# Nanobody variants against a Nas2 N-terminal domain-containing protein

The target is a Nas2 N-terminal domain-containing protein from Acariformes.

Target sequence: MMSSDTANDRQQALRKELLDLNSQRSKLENDIKEWQSILASQSVGMNDSLVDNNGFPRNDIDIHQIRIARNKIICLNNDIKILMTQIEEKLFAFHDLAKSQDNTNDTNSHK

Starting nanobody, numbered sequentially along the chain: EVQLVESGGGLVQPGGSLRLSCAASGFTILDTAVIGWVRRAPGKGEELVARLFVVIGWTSYADSVKGRFTISADISKNTAYLQMNSLRVEDTAVYYCAKSSDPSPVRPNYFDYWGQGTLVTVSS

Backbone model:
């Protein structure tokens, strides 16, 4: 069905898509690190209380900024999960094409 | 026939560096889903040290070596590498190059071909 040149072209196209998706993943991870740095700068994690022992909003932190950072981190993590699903699907497609070419080349003494 | 041949092991002092090579034959390294380095130390089980998803260049490392070891590949030479810096006595092990046909980045890898291993000894 698929010629060697056509399969090679499709593999190259898939690899280009995969490299682009991986670059997007790297950017999302860097974005998460930036928001995590905001939390770290105030010594507050994702689950630390934003109220003091008396139930009043803490005045030693920027609560608004922390809530924004927490929300951004959650949304970015969800985006990464979706992106990893796309990367996985295309990795399977890429290697399925490689297997088809490998089997064909194995039956021909192609160098 | 699929073969992986490791080289570059030897004796090195703590704080030193080594570069391991894994020459692949019988297949094109770009067509491999994952190349990994696994080590086996005396009295310990196997530890996946580093892995590389060859197509996309994505790498991951064991916590014990993160920041000190770097996996890479040269597709034109059909060879993978493990650069080991700031070596410690506990890095002493036989290091195996291995490959997996499973391209999933989210599932644990099962390596289906292994090299013979190369001994790395870190000692004064």
């Amino acid at each position: 069905m698929m010629s060697s040149d056509t399969a090679n072209d499709r593999q190259q196209a898939l690899r280009k898509e995969l490299l682009d998706l991986n670059s997007q993943r790297s950017k999302l991870e860097n974005d998460i690190k930036e928001w995590q740095s905001i939390l770290a700068s105030q010594s507050v994690g994702m689950n630390d209380s934003l109220v003091d022992n008396n139930g009043f909003p803490r005045n030693d932190i920027d609560i608004h900024q922390i809530r924004i950072a927490r929300n951004k981190i959650i949304c970015l993590n969800n985006d990464i999960k979706i992106l990893m699903t796309q990367i996985e699907e295309k990795l399977f497609a890429f290697h399925d094409l490689a297997k088809s070419q490998d089997n064909t080349n194995d039956t021909n003494s192609h160098k | 026939e699929v073969q992986l041949v490791e080289s570059g092991g030897g004796l090195v002092q703590p704080g030193g560096s080594l570069r391991l090579s894994c020459a692949a034959s019988g297949f094109t390294i770009l067509d491999t889903a994952v190349i990994g380095w696994v080590r086996r130390a005396p009295g310990k089980g196997e530890e996946l040290v580093a892995r590389l998803f060859v197509v996309i260049g994505w790498t991951s490392y064991a916590d014990s070596v993160k920041g000190r070891f770097t996996i890479s590949a040269d597709i034109s030479k059909n060879t993978a590498y493990l650069q080991m810096n700031s070596l410690r006595v506990e890095d002493t092990a036989v290091y195996y190059c291995a490959k997996s046909s499973d391209p999933s980045p989210v599932r644990p890898n099962y390596f289906d071909y292994w090299g013979q291993g190369t001994l790395v000894t870190v000692s004064s």

All structures and binding outcomes here are computed predictions, and none has been measured in an experiment.

## Trial 1: I56V

Binder Ile56, in CDR2, rests against target Leu18 and Asn22 and has a backbone hydrogen bond to Asn22. If the binder is given I56V, it is predicted to bind worse than the starting design, which remains the reference (the best design so far).

The variant has no reliable bound pose. Valine keeps the branching of isoleucine but is one carbon smaller, so it may fill the space beside Leu18 less well.

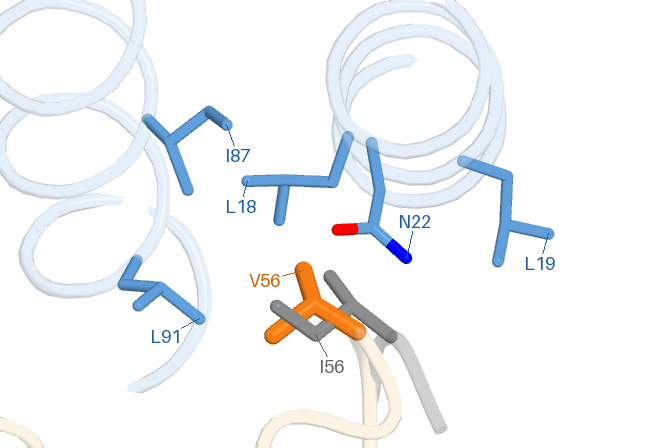
I56V is shown with the old side chain in gray, the new one in orange, and target residues, including Leu18, Leu19 and Asn22, in blue. Each close-up shows one of several predicted models, with close polar atoms joined by dashes; the description keeps to bonds found in a majority of the models.

## Trial 2: S104H

Binder Ser104, in CDR3, hydrogen-bonds to target Glu88 and lies against Glu88 and Phe92. With S104H in place, the binder is predicted to underperform the reference.

Its placement on the target is uncertain. A histidine ring may be too bulky for the spot where the small serine hydroxyl meets Glu88.

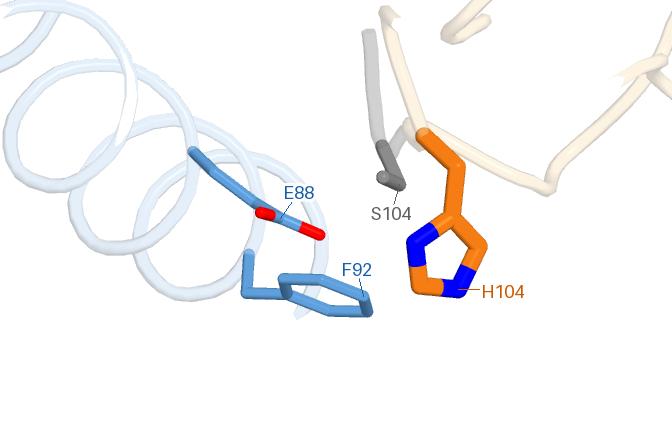
S104H is shown with target Glu88 and Phe92.

## Trial 3: D31L and I56W

Binder Asp31, in CDR1, has a backbone hydrogen bond to target His95 and sits near the like charge of target Asp102. Binder Ile56 contacts target Leu18 and Asn22. Introducing D31L and I56W sharply lowers predicted affinity relative to the reference.

No dependable pose emerges. Tryptophan could crowd the target helix and outweigh any relief of charge repulsion, but the two effects cannot be separated.

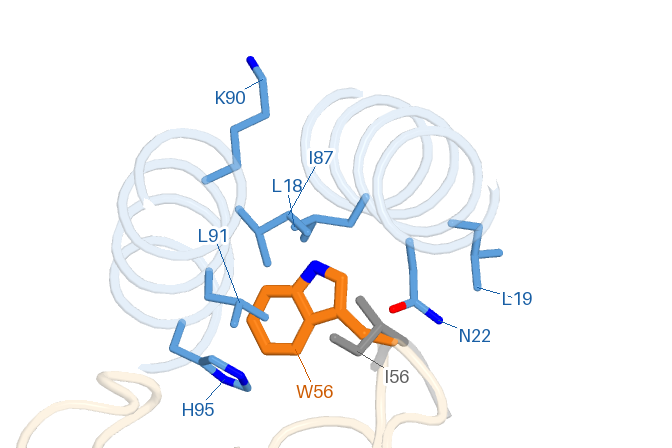
I56W is overlaid on the reference pose, near target Leu18, Asn22, Ile87 and Leu91.

## Trial 4: A33L

Binder Ala33, in CDR1, sits against target His95. Predicted binding strength for the A33L variant is lower than for the reference.

The new contacts cannot be assigned with confidence. The gap next to His95 plausibly accommodates a methyl group more easily than a branched leucine.

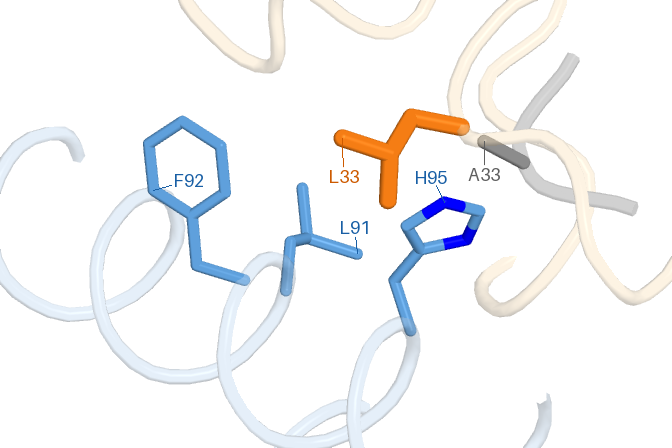
A33L is shown with target Leu91, Phe92 and His95.

## Trial 5: I56L

This mutation moves the side-chain branch of binder Ile56, which contacts target Leu18 and Asn22. Given I56L, the binder is expected to bind about as well as the reference, which stays unchanged.

Leu56 touches target Leu18, Leu19 and Asn22 but loses the backbone hydrogen bond, while binder Trp58 gains a hydrogen bond to Asn22. Binder Pro105 loses contact with target Met84 and Leu91. These shifts appear to cancel, suggesting that an aliphatic side chain of this size is acceptable in either shape.

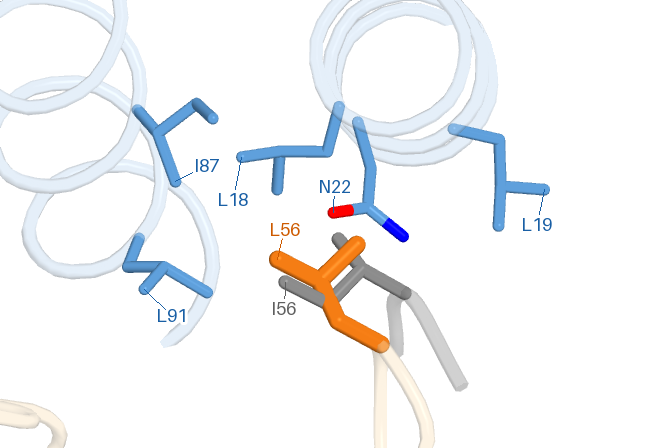
I56L is shown with target Leu18, Leu19 and Asn22.

## Trial 6: I56Q

Here an amide replaces the hydrocarbon of binder Ile56, next to target Leu18 and Asn22. With I56Q in place, the binder falls far short of the reference in predicted binding.

The model finds no convincing pose. Although glutamine could in principle hydrogen-bond to Asn22, it is probably a poor partner for the nonpolar Leu18.

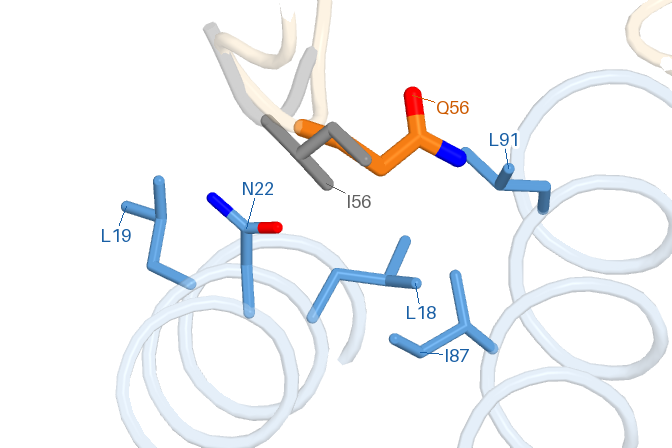
I56Q is overlaid on the reference pose, near target Leu18, Leu19 and Asn22.

## Trial 7: L30T and R107I

Binder Leu30, in CDR1, only grazes target Arg15, Phe94 and His95, and binder Arg107, in CDR3, is similarly peripheral to target Glu88 and Phe92. Introducing L30T and R107I greatly lowers computed affinity against the reference.

The pose is unresolved, and such faint original contacts do not explain the loss. Either mutation, or both, could be responsible.

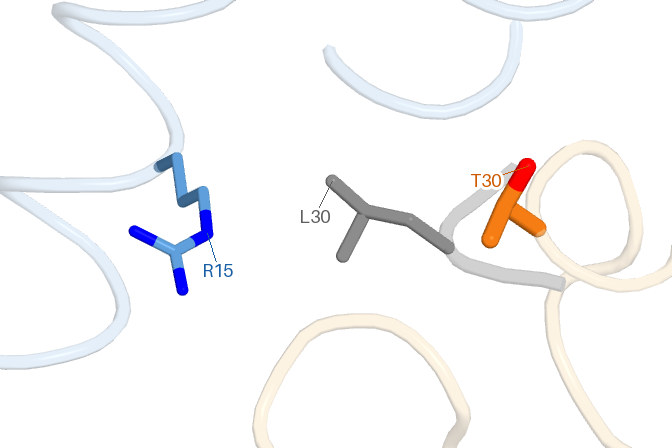
L30T is shown with target Arg15.

## Trial 8: V55W

Binder Val55, in CDR2, lies against target Arg15 and Phe94, with a backbone hydrogen bond to Arg15. Modelled binding strength for the V55W variant is far lower than for the reference.

No trustworthy set of contacts results. The indole ring is probably too large for the space that valine occupies and may push CDR2 away from the target.

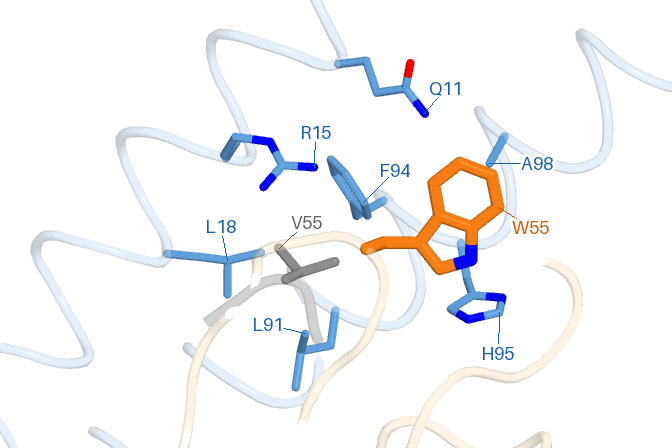
V55W is shown with target Arg15, Leu18, Phe94 and His95.

## Trial 9: I56N

This mutation puts a short amide in place of binder Ile56, beside target Leu18 and Asn22. If the binder is given I56N, it is predicted to bind far worse than the reference.

The variant cannot be placed reliably. Asparagine is roughly leucine-shaped, and leucine is tolerated, so polarity is the likely problem: burying an amide is costly unless its hydrogen bonds to water are replaced.

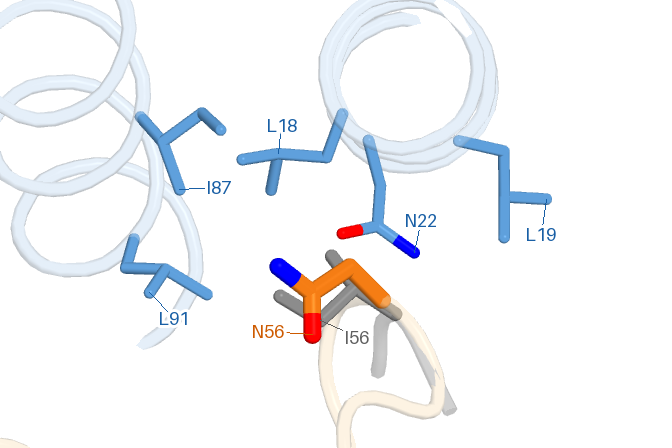
I56N is overlaid on the reference pose, near target Leu18, Asn22 and Ile87.

## Trial 10: W58G and P103F

Binder Trp58, in CDR2, brushes target Asn22 and Arg25, while binder Pro103, in CDR3, nestles against target Leu91, Phe92 and His95. With W58G and P103F in place, the binder is predicted to underperform the reference by a wide margin.

The bound arrangement is unclear. Phenylalanine may not fit where the compact proline sits, and glycine may loosen CDR2, but neither is tested alone.

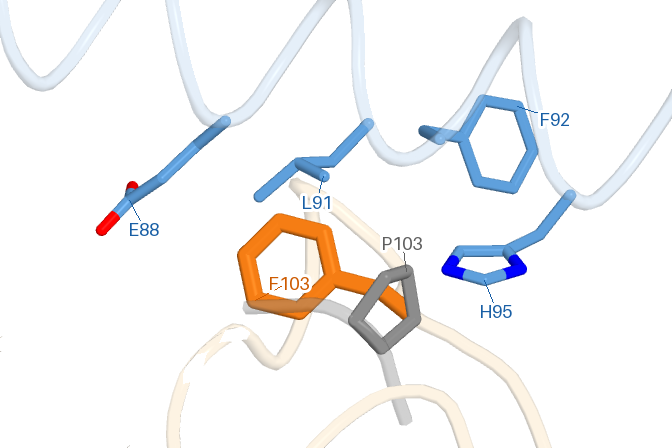
P103F is shown with target Glu88, Leu91, Phe92 and His95.

## Trial 11: P105G

Binder Pro105, in CDR3, contacts target Met84, Glu88 and Leu91 along one face of a helix. Introducing P105G drops predicted affinity far below that of the reference.

No credible pose is found. Glycine has no side chain to cover Met84 and Leu91 and makes the loop more flexible, and both effects may contribute.

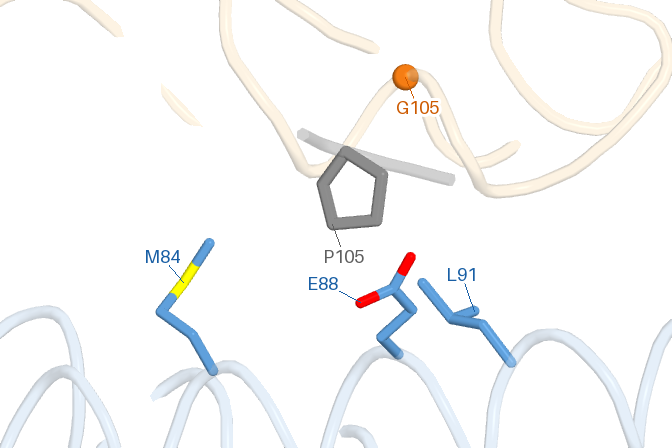
P105G is shown with target Met84, Glu88 and Leu91.

## Trial 12: W58L

Binder Trp58 makes only glancing contact with target Asn22 and Arg25. Predicted binding strength for the W58L variant is higher than for the reference, and this variant becomes the new reference.

Leu58 settles against Arg25. The smaller side chain may fit along the hydrocarbon stem of the arginine more readily than the broad, rigid indole does.

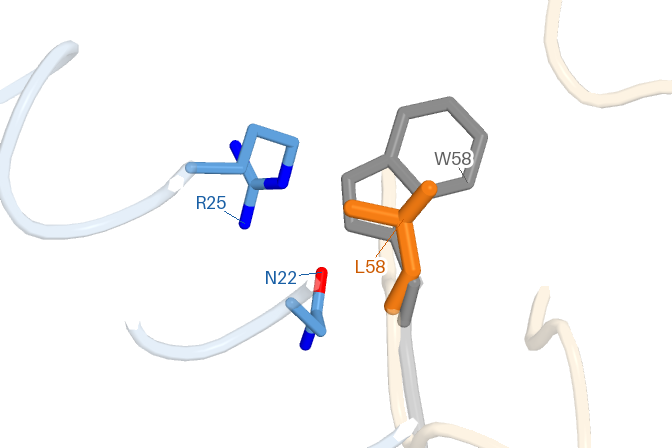
W58L is shown with target Asn22 and Arg25.

## Trial 13: L30E and P105I

In the reference, binder Leu30 skims target Arg15 and His95, and binder Pro105 lies on target Met84, Glu88 and Leu91. Given L30E and P105I, the binder is expected to bind better. Both mutations join W58L in the reference.

Ile105 keeps the partners of the proline, and both it and binder Val106 gain backbone hydrogen bonds to Glu88. Glu30 hardly reaches Arg15. Binder Val55 loses its packing and hydrogen bond with Arg15, and binder Ser104 loses its hydrogen bond to Glu88.

Unlike proline, isoleucine has a backbone NH to donate, and unlike glycine, it retains nonpolar bulk. That could explain the gain, although a contribution from L30E cannot be excluded.

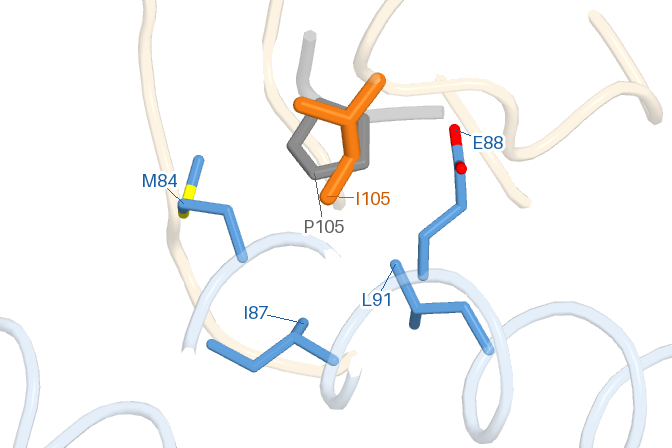
P105I is shown with target Met84, Ile87, Glu88 and Leu91.

## Trial 14: I56N and V106A

Binder Ile56 still contacts target Leu18 and Asn22, and binder Val106, in CDR3, has its backbone hydrogen bond to target Glu88. With I56N and V106A in place, the binder is predicted to trail far behind the reference.

The pose is too uncertain to interpret. I56N is very damaging alone in trial 9 and could account for this result, leaving the effect of V106A unknown.

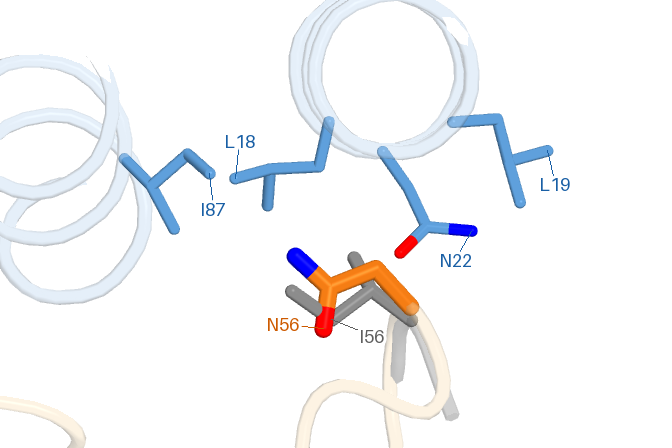
I56N is shown with target Leu18, Leu19, Asn22 and Ile87.

## Trial 15: V55Y and R107F

Binder Val55 now rests on target Phe94, and binder Arg107 lies at the fringe of target Phe92. Introducing V55Y and R107F steeply lowers computed affinity relative to the reference.

No reliable complex is obtained. Crowding by tyrosine would agree with the V55W result, but R107F may also play a part.

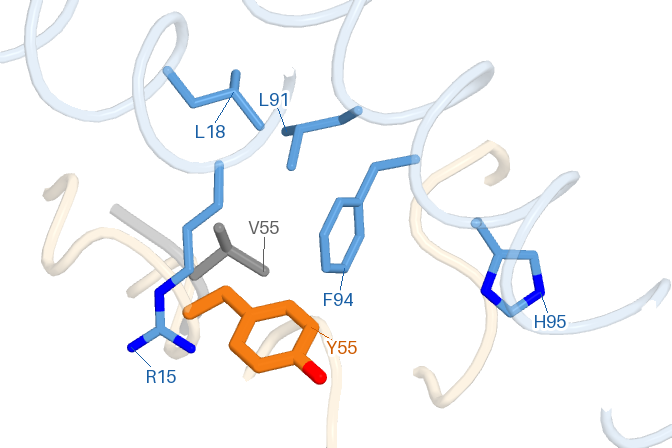
V55Y is shown with target Arg15, Leu18, Phe94 and His95.

## Trial 16: V55T and I56N

Binder Val55 and Ile56 form a nonpolar pair, the first touching target Phe94 and the second target Leu18 and Asn22. Modelled binding strength for the variant with V55T and I56N is far lower than for the reference.

Its contacts remain undetermined. Both mutations add polar groups beside hydrophobic target residues, but I56N may be enough to cause the loss, so threonine cannot be judged separately.

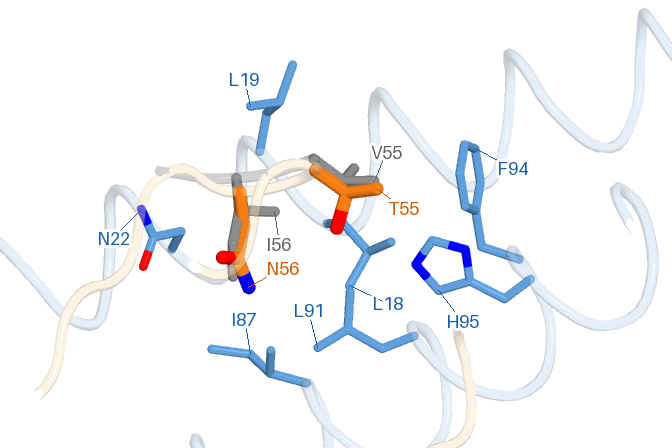
V55T and I56N are overlaid on the reference pose, near target Leu18, Asn22, Leu91 and Phe94.

## Trial 17: V106F

Binder Val106 engages the target through a backbone hydrogen bond to Glu88, without appreciable packing. If the binder is given V106F, it is predicted to bind better than the reference, and the mutation is kept.

Phe106 retains the hydrogen bond and spreads over target Met84, Thr85 and Glu88. Binder Phe53 now meets target Leu91, and binder Val55 regains contact with target Arg15. The ring likely covers helix surface that valine is too short to reach.

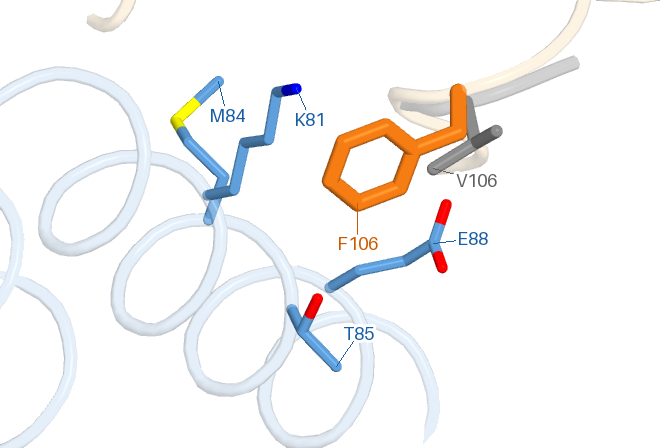
V106F is shown with target Lys81, Met84, Thr85 and Glu88.

## The best design

The best design carries L30E, W58L, P105I and V106F. It is predicted to bind far better than the starting nanobody, and its interface is modelled with moderate confidence.

Final sequence: EVQLVESGGGLVQPGGSLRLSCAASGFTIEDTAVIGWVRRAPGKGEELVARLFVVIGLTSYADSVKGRFTISADISKNTAYLQMNSLRVEDTAVYYCAKSSDPSIFRPNYFDYWGQGTLVTVSS

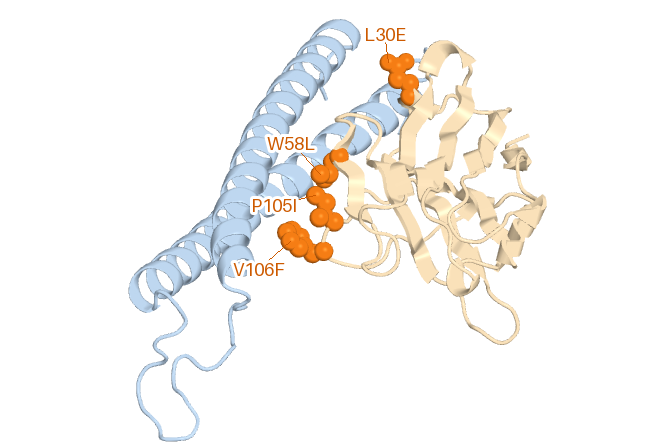
The final complex is shown with the target in pale blue, the binder in pale orange, and side chains that differ from the start as orange spheres.

## What this target wants from a binder

The predictions favor nonpolar side chains sized to fit the target's helical surface, supported by backbone hydrogen bonds to target Asn22 and Glu88.

In CDR2, they favor modest aliphatic residues. Binder Val55 meets target Arg15 and Phe94, binder Ile56 covers target Leu18, Leu19 and Asn22, and binder Leu58 reaches target Arg25 and Met84. Leucine does about as well as isoleucine at position 56 and better than tryptophan at 58. Binder Phe53 adds an aromatic contact with target Leu91.

In CDR3, they favor keeping the compact Pro103 against target Leu91, Phe92 and His95, with Ala33 of CDR1 also touching His95. Binder position 105 appears to need nonpolar bulk, which isoleucine supplies against target Met84, Ile87 and Leu91, though its advantage is seen only alongside L30E. At binder position 106, phenylalanine extends the packing to target Thr85.

The predictions argue against polar amides or a shorter side chain at binder position 56, large aromatics at 55, leucine at 33, histidine at 104 and glycine at 105. Replacing binder Arg107 also calls for caution, although that evidence comes only from paired mutations.